Target, an EfeO-type cupredoxin-like domain-containing protein from Streptomyces (possibly one domain of it): MLATACSNGDDQPASPSPAPSSSATAGTQSITMENFAFSPADLQVRPGEKITVVNKDSAAHTVTATEGDTFDTGNIPGGKSGTFTAPAEAGEYAFVCTFHPNMTGTLIVR
Binder, the starting nanobody: QVQLQESGGGLVQAGGSLRLSCAASGNIFSRYINGWYRQAPGKEREFVAAIFPSGKTTYADSVKGRFTISRDNAKNTVYLQMNSLKPEDTAVYYCASNNGRYWGQGTQVTVSS

Structure prediction before any mutation:
Amino acid sequence: MLATACSNGDDQPASPSPAPSSSATAGTQSITMENFAFSPADLQVRPGEKITVVNKDSAAHTVTATEGDTFDTGNIPGGKSGTFTAPAEAGEYAFVCTFHPNMTGTLIVR
Amino acid sequence: QVQLQESGGGLVQAGGSLRLSCAASGNIFSRYINGWYRQAPGKEREFVAAIFPSGKTTYADSVKGRFTISRDNAKNTVYLQMNSLKPEDTAVYYCASNNGRYWGQGTQVTVSS
């Protein structure tokens, strides 16, 4: 009875999937750098989240906070990827590419 | 409105040194990342060095070990010490702050061989 699954009738809620797909969740926590622009330009994350940065340009880029020392990926060569960790404090954090300071975006932490 | 003014450029022989200054009309250097960029004739403006509010510094590979960025918050000024200058360092040097919102007019540095 108890050793077999669902012995007390199948009124249990639907069985969850055995393995969650991490790719769907990771897609909301990434920044793409292409054509000297960040996509998305405004990204909302939770405090302390790890963010993946993909550089699709041939030029090197960074994701660097413009105020304080809150985050900086450093140099991400063309065609490469990097990561950074969102600040622990909620707020809005402007960022740029240090090499191309007109290349801008905003990280919204809440 | 913040204004940035570079000074200290000039003509120097290869191997020589120059110190550039960037004075701000407002108190912005302690809160923002500040940098030096340069543009040679016919080329795109390129990154040289940056200093963070904490004092952390970052340099382009071509100048690392030869150039030093520094800041004096009491004077509202950012400096670029340029040592072991090469003809390839010849350019107009620009000071920038706050994601390129504020730029100086530039100061010419010419390094003769």

Residues are numbered sequentially along each chain as shown, so nanobody positions may differ from the usual antibody schemes. Every effect on binding described here, like every structure, comes from a prediction model and not from a laboratory test.

The site on the target is mostly loop. One stretch runs from Thr64 to Asp69, with Asp72 close behind, and a second holds Thr98, Phe99 and Pro101. Val96 sits in a strand. The site mixes acidic residues (Glu67, Asp69, Asp72) with less polar ones (Val96, Phe99, Pro101).

In the starting model, the binder's CDR1 lies along the first loop. The backbones of Arg31 and Ile33 hydrogen-bond with the backbones of the target's Gly68 and Thr66, Ile33 also packs against Thr66, and Tyr32 rests on Glu67. In CDR2, Phe52 packs against the target's Thr64, Asp69 and Asp72, Pro53 covers Gly68, Ser54 hydrogen-bonds to Asp69 through both backbone and side chain, and Lys56 forms a salt bridge with Asp72. CDR3 adds Asn99, against Val96. From the framework, Tyr37 hydrogen-bonds to the backbone of Thr98 and packs on Pro101, Phe47 covers Thr98 and Phe99, and Trp103 also meets Pro101.

Each round applies one or more mutations to the working design, which is the best found so far.

## Round 1: position 56

What does leucine in place of Lys56, in CDR2, do to the working design?

Result: The mutation is predicted to diminish binding strongly, so the starting sequence remains the working design. Lys56 forms a salt bridge with the target's Asp72. Leucine has no charge to offer that aspartate, which probably accounts for much of the loss. The model does not settle on a pose for the variant, so its new contacts cannot be read.

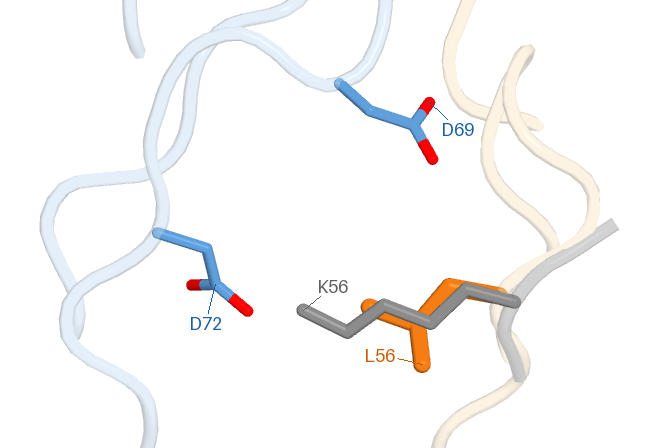
Leucine (orange) in place of Lys56 (gray), laid onto the earlier design's pose, with the target's Asp69 and Asp72 in blue. Here and below, any dashes link polar atoms that lie close in one sampled model; the discussion ignores those that don't recur across predictions.

## Round 2: position 54

Arginine replaces Ser54, also in CDR2. Does the larger, charged side chain help?

Result: The calculation neither favors nor disfavors it clearly; predicted binding stays about the same, and the working design is unchanged. Ser54 loses its hydrogen bonds to the target's Asp69, and Arg54 finds no lasting partner in their place. The neighboring Pro53 picks up contact with the target's Glu67, which may offset part of the loss.

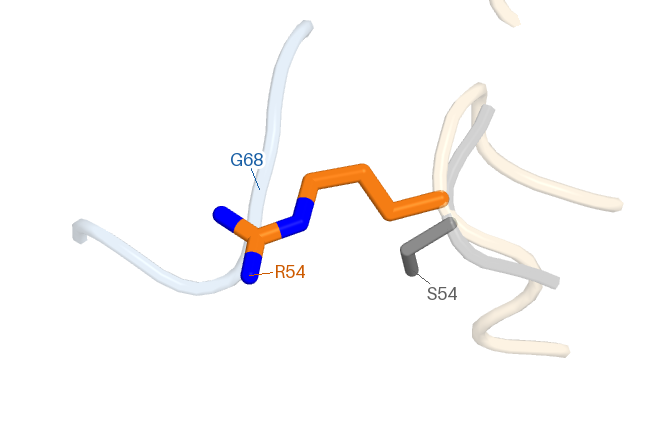
Arginine in place of Ser54, with the old binder laid onto the new pose and the target's Gly68 shown.

## Round 3: positions 52 and 54

Two CDR2 mutations come together: tyrosine in place of Phe52 and phenylalanine in place of Ser54. How does the pair fare?

Result: The pair is strongly disfavored by the calculation and is not carried forward. In the working design, Phe52 packs on the target's Thr64, Asp69 and Asp72, while Ser54 hydrogen-bonds to Asp69. Phenylalanine at 54 has a side chain that cannot hydrogen-bond, a plausible part of the problem. The placement of the variant is uncertain, however, and the two effects cannot be separated.

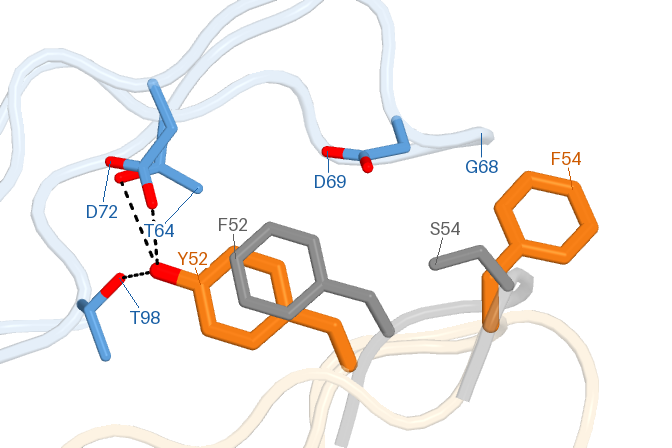
Tyrosine in place of Phe52 and phenylalanine in place of Ser54, near the target's Thr64, Asp69 and Asp72.

## Round 4: positions 33 and 53

Glutamine replaces Ile33 in CDR1, and tyrosine replaces Pro53 in CDR2. Does the working design gain from them?

Result: Together they are predicted to diminish binding, and the working design stands. Ile33 packs on the target's Thr66, and Pro53 on Gly68. Glutamine is more polar than isoleucine and may suit that packing less well. With no reliable pose and two mutations at once, neither can be singled out.

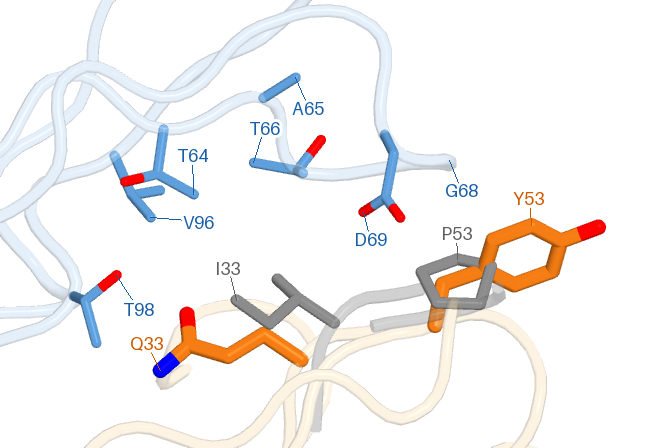
Glutamine in place of Ile33 and tyrosine in place of Pro53, near the target's Thr66 and Gly68.

## Round 5: positions 32 and 56

Lysine takes the place of Tyr32 in CDR1, while leucine again takes the place of Lys56. Can the new positive charge make up for the one removed?

Result: Not according to the model: the pair is predicted to diminish binding strongly, and the working design does not change. Tyr32 rests on the target's Glu67, and Lys56 pairs with Asp72. Leucine at 56 already fares this badly alone in round 1, so the result says little about Lys32 itself. The variant's own contacts remain unresolved.

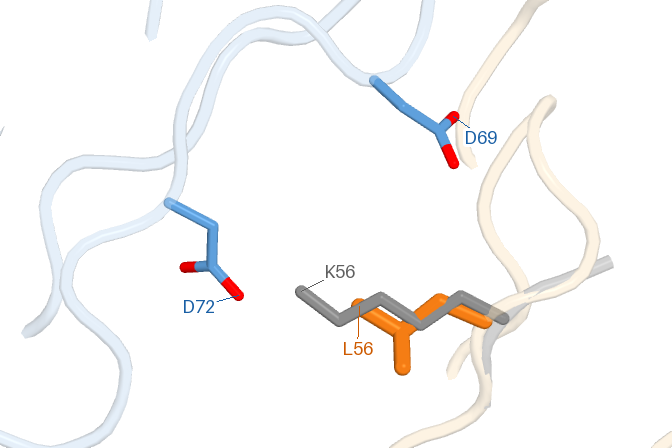
Leucine in place of Lys56, laid onto the earlier design's pose, with the target's Asp69 and Asp72.

## Round 6: position 52

Leucine replaces Phe52. Does this position need an aromatic ring?

Result: Predicted binding is about level with the working design, which therefore stays. Phe52 touches the target's Thr64, Asp69 and Asp72, whereas Leu52 keeps only Thr64. Leucine is smaller but still nonpolar, and that may be enough to hold the position.

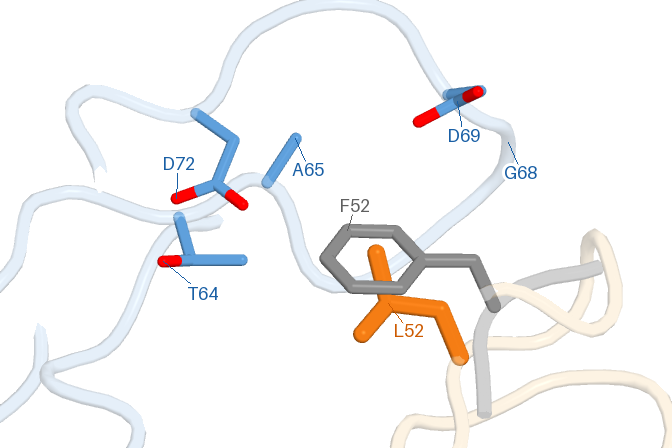
Leucine in place of Phe52, with the target's Thr64, Asp69 and Asp72 among the residues shown.

## Round 7: position 56

Tyrosine replaces Lys56. Can a large, polar aromatic residue do the work of lysine?

Result: The mutation is disfavored by the calculation, though less severely than leucine at the same position, and it is dropped. Tyrosine, like leucine, lacks the positive charge that lets Lys56 form its salt bridge with the target's Asp72. Both results fit a need for charge here, although the pose of this variant is also unclear.

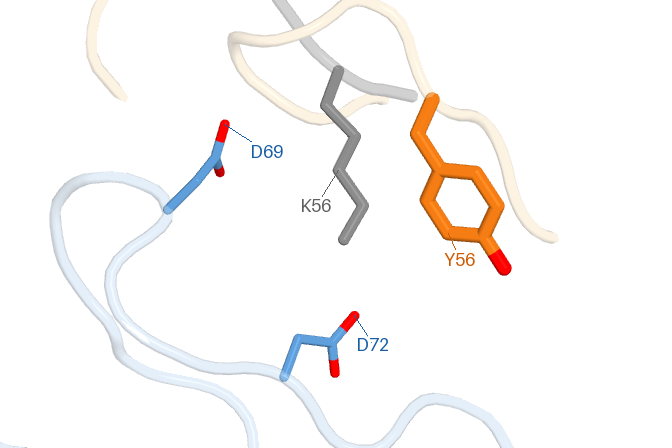
Tyrosine in place of Lys56, beside the target's Asp69 and Asp72.

## Round 8: position 33

Leucine replaces Ile33, a swap between two nonpolar side chains of the same size. Does such a small change register?

Result: This mutation is predicted to boost binding, and the working design now carries Leu33. The new residue repeats the old one's contacts, a backbone hydrogen bond with the target's Thr66 and packing against the same residue. The visible difference is nearby, where the binder's Pro53 now also reaches the target's Asp69. Leucine's different branching may allow a better fit, but the contacts do not prove it.

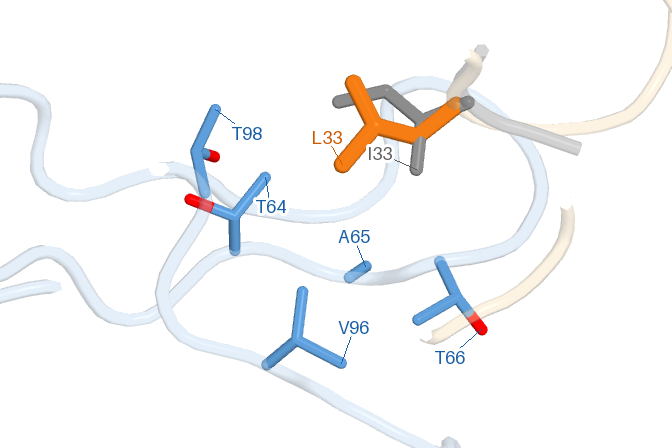
Leucine in place of Ile33, with the target's Thr66, Val96 and Thr98 among the residues shown.

## Round 9: positions 29 and 101

Leucine replaces Phe29 in CDR1, and lysine replaces Arg101 in CDR3. What follows from changing these two?

Result: The calculation shows no clear preference, and the working design remains as it is. Neither original residue has a steady contact with the target, and neither replacement gains one, which fits the flat outcome. Leu33 does lose its packing on the target's Thr66, without a clear predicted cost.

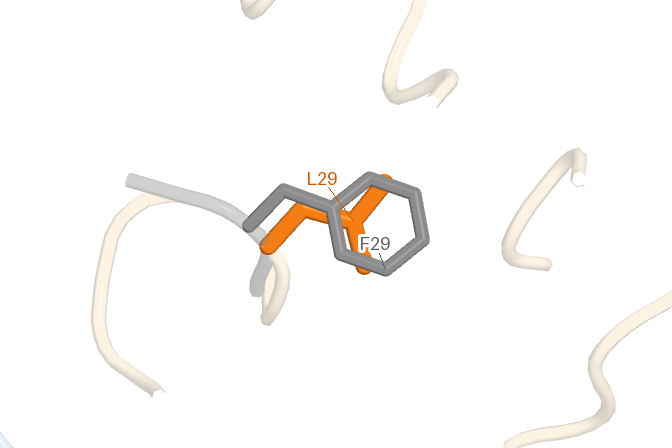
Leucine in place of Phe29, with no target residue close enough to be shown.

## Round 10: positions 33 and 53

Methionine replaces Leu33, and arginine replaces Pro53. Do a flexible side chain and a charged one improve the fit?

Result: The pair is predicted to diminish binding, and the working design keeps Leu33 and Pro53. Leu33 gives up its hydrogen bond and packing with the target's Thr66, while Met33 makes only faint contact with Thr66, Val96 and Pro101. Arg53 moves from Gly68 and Asp69 to Glu67, and the backbone bond between the binder's Arg31 and Gly68 disappears. Which mutation is responsible remains open.

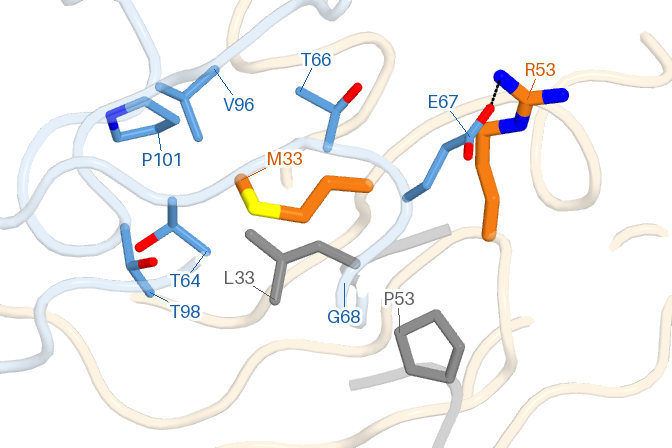
Methionine in place of Leu33 and arginine in place of Pro53, near the target's Thr66, Glu67 and Gly68.

## Round 11: position 32

Phenylalanine replaces Tyr32, removing only a hydroxyl group. Is that group needed?

Result: It appears not to be, since predicted binding is about the same; the working design keeps Tyr32. Both side chains rest on the target's Glu67, so the ring seems to be the part that counts in this comparison. Leu33 shifts its packing from the target's Thr66 to Thr98.

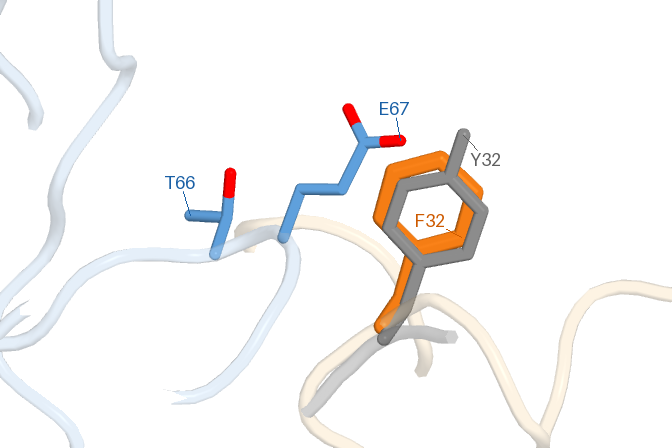
Phenylalanine in place of Tyr32, beside the target's Thr66 and Glu67.

## Round 12: position 54

Arginine in place of Ser54 returns, now with Leu33 in the background. Does it behave as before?

Result: It does not. This time the mutation is strongly disfavored by the calculation, and Ser54 stays. Arg54 packs on the target's Asp69 and forms a salt bridge with it, but Ser54's hydrogen bonds to that residue are gone, and Leu33 loses its packing on Thr66. The new salt bridge evidently does not make up for the change in the model. Why the cost is so much larger than in round 2 is not clear from the contacts.

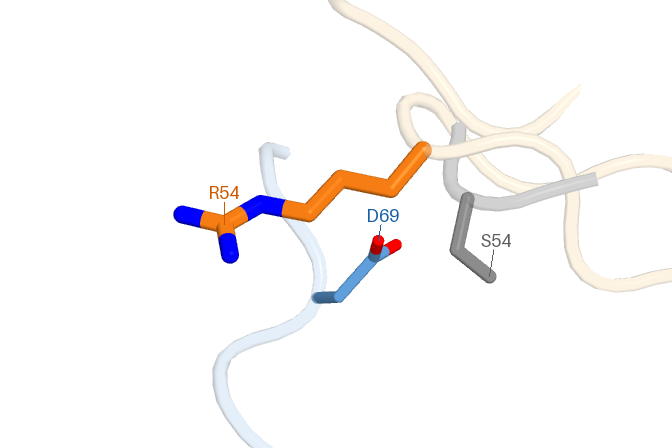
Arginine in place of Ser54, beside the target's Asp69.

## Round 13: positions 31 and 53

Histidine replaces Arg31 in CDR1, and tyrosine replaces Pro53. Does the working design tolerate both?

Result: The two together are predicted to diminish binding strongly, and neither is kept. Arg31's backbone bond to the target's Gly68 is lost, and His31 only grazes Thr66 and Glu67. Tyr53 still covers Gly68 but no longer Asp69. The disturbance spreads: Phe52 loses Asp72, and Ser54 loses its backbone bond to Asp69. The blame cannot be divided between the two mutations.

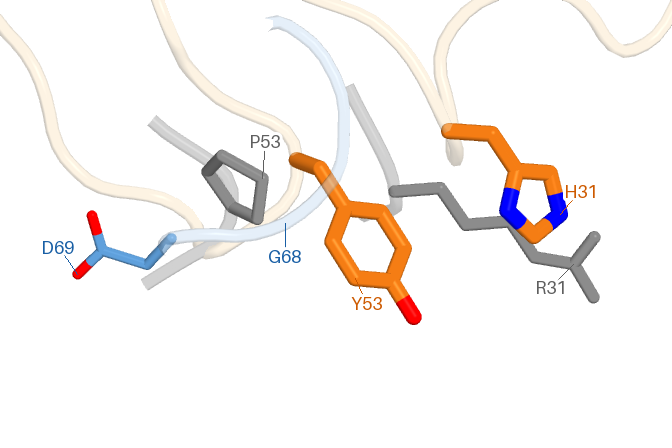
Histidine in place of Arg31 and tyrosine in place of Pro53, near the target's Gly68 and Asp69.

## Round 14: position 53

Isoleucine replaces Pro53, with nothing else altered. Will another nonpolar side chain serve?

Result: The calculation strongly disfavors it, and Pro53 remains. Ile53 gains a backbone hydrogen bond to the target's Asp69 and packs on Glu67, but the packing on Gly68 and Asp69 goes, as does Arg31's backbone bond to Gly68. Proline is unusually rigid, and that rigidity may help hold the loop in place.

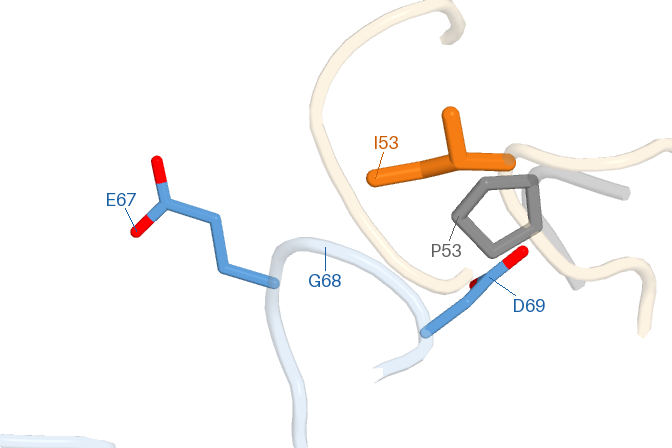
Isoleucine in place of Pro53, with the target's Glu67, Gly68 and Asp69.

## Round 15: position 31

Leucine replaces Arg31. In the working design this residue meets the target only through its backbone, so does the side chain matter?

Result: It seems to, as the mutation is predicted to diminish binding strongly and is rejected. Leu31 has no steady contact with the target. Its neighbors let go too: Tyr32 leaves Glu67, and Leu33 loses both its hydrogen bond and its packing with Thr66. Loss of a positive charge near the target's acidic residues may contribute.

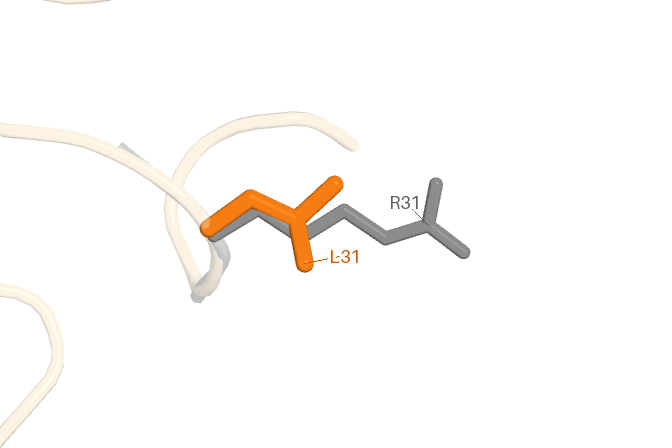
Leucine in place of Arg31, with the old binder laid onto the new pose and no target residue close enough to be shown.

## Round 16: positions 99 and 101

In CDR3, valine replaces Asn99 and lysine replaces Arg101. What does this pair do?

Result: The pair is strongly favored by the calculation, and both mutations enter the working design. Asn99, which packs on the target's Thr66 in the current model, gives way to Val99, which packs on Pro101. A nonpolar side chain plausibly suits that proline better. Lys101, like Arg101, has no steady contact, and Arg31 now packs on the target's Glu67. Valine looks the likelier source of the gain, but no round tests it alone.

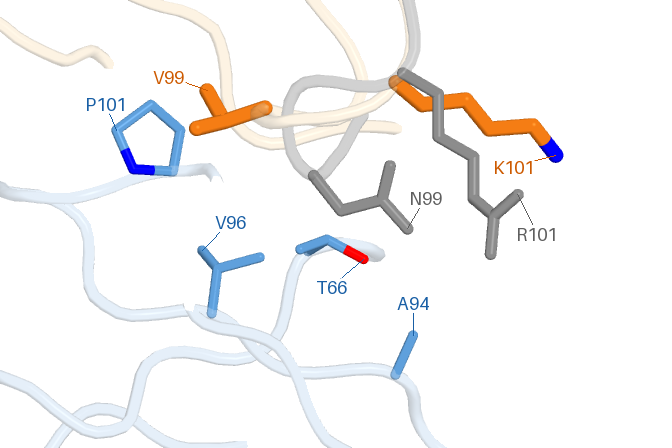
Valine in place of Asn99 and lysine in place of Arg101, near the target's Thr66, Val96 and Pro101.

## Round 17: positions 53 and 98

Histidine replaces Pro53, and threonine replaces Asn98 in CDR3. Does either loop have room for the change?

Result: The combination is predicted to diminish binding strongly, leaving the working design as it is. His53 keeps the packing on the target's Gly68 and Asp69 and even adds a backbone hydrogen bond to Asp69. Asn98, however, hydrogen-bonds to the target's Thr66, and the shorter Thr98 has no steady contact. Arg31 also loses its packing on Glu67. The lost hydrogen bond may matter, though the mutations are not tested separately.

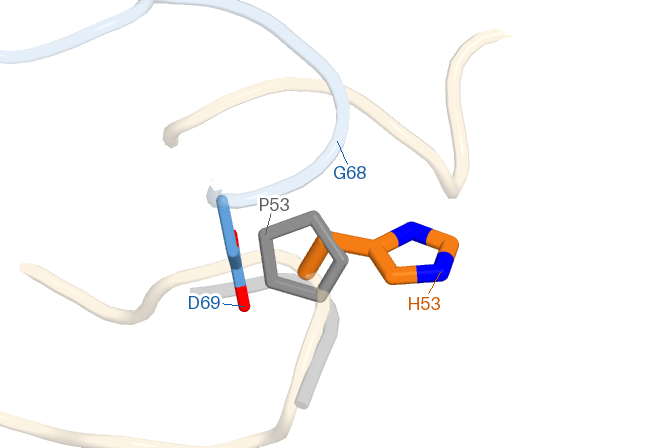
Histidine in place of Pro53, beside the target's Gly68 and Asp69.

## What this target asks of a binder

The best design overall is the one from round 16, with leucine in place of Ile33, valine in place of Asn99 and lysine in place of Arg101. Its predicted binding is far stronger than that of the starting design: QVQLQESGGGLVQAGGSLRLSCAASGNIFSRYLNGWYRQAPGKEREFVAAIFPSGKTTYADSVKGRFTISRDNAKNTVYLQMNSLKPEDTAVYYCASNVGKYWGQGTQVTVSS

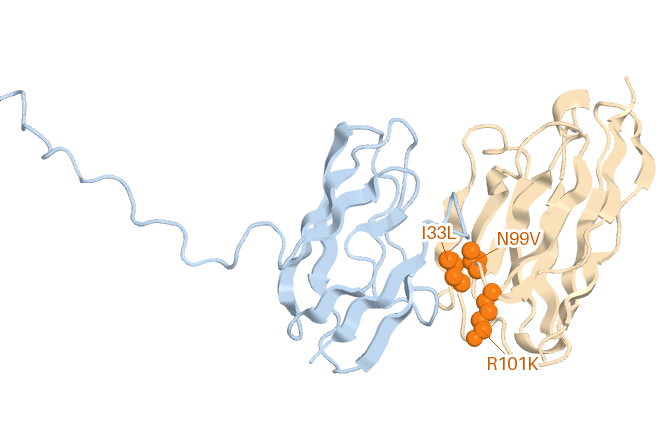
The whole final complex, with the target in pale blue, the binder in pale orange, and the side chains that differ from the start as orange spheres.

Against the acidic loop, the predictions favor positive charge in particular places. Lys56 pairs with the target's Asp72, and both uncharged replacements are predicted to cost binding. Arg31 bonds to Gly68 through its backbone and, in the final model, forms a salt bridge with Glu67; leucine there is strongly disfavored. Charge is no cure-all, since arginine at 54 never helps. The small, polar Ser54, with its hydrogen bonds to Asp69, is the safer choice.

Position 33 favors leucine beside the target's Thr66; glutamine and methionine fare worse, though only in company with other mutations. Position 32 accepts tyrosine or phenylalanine over Glu67, and position 52 accepts phenylalanine or leucine near Thr64. Pro53 is best left alone: isoleucine fails by itself in the predictions, and every pair that changes this residue also loses ground.

In CDR3, the predictions favor nonpolar Val99 facing the target's Pro101, with the caveat that Lys101 arrives alongside it. Keeping Asn98 for its hydrogen bond to Thr66 is sensible, but less firmly supported. The framework residues Tyr37, Phe47 and Trp103, which cover Thr98, Phe99 and Pro101, are never varied, so their importance is inferred only from their contacts.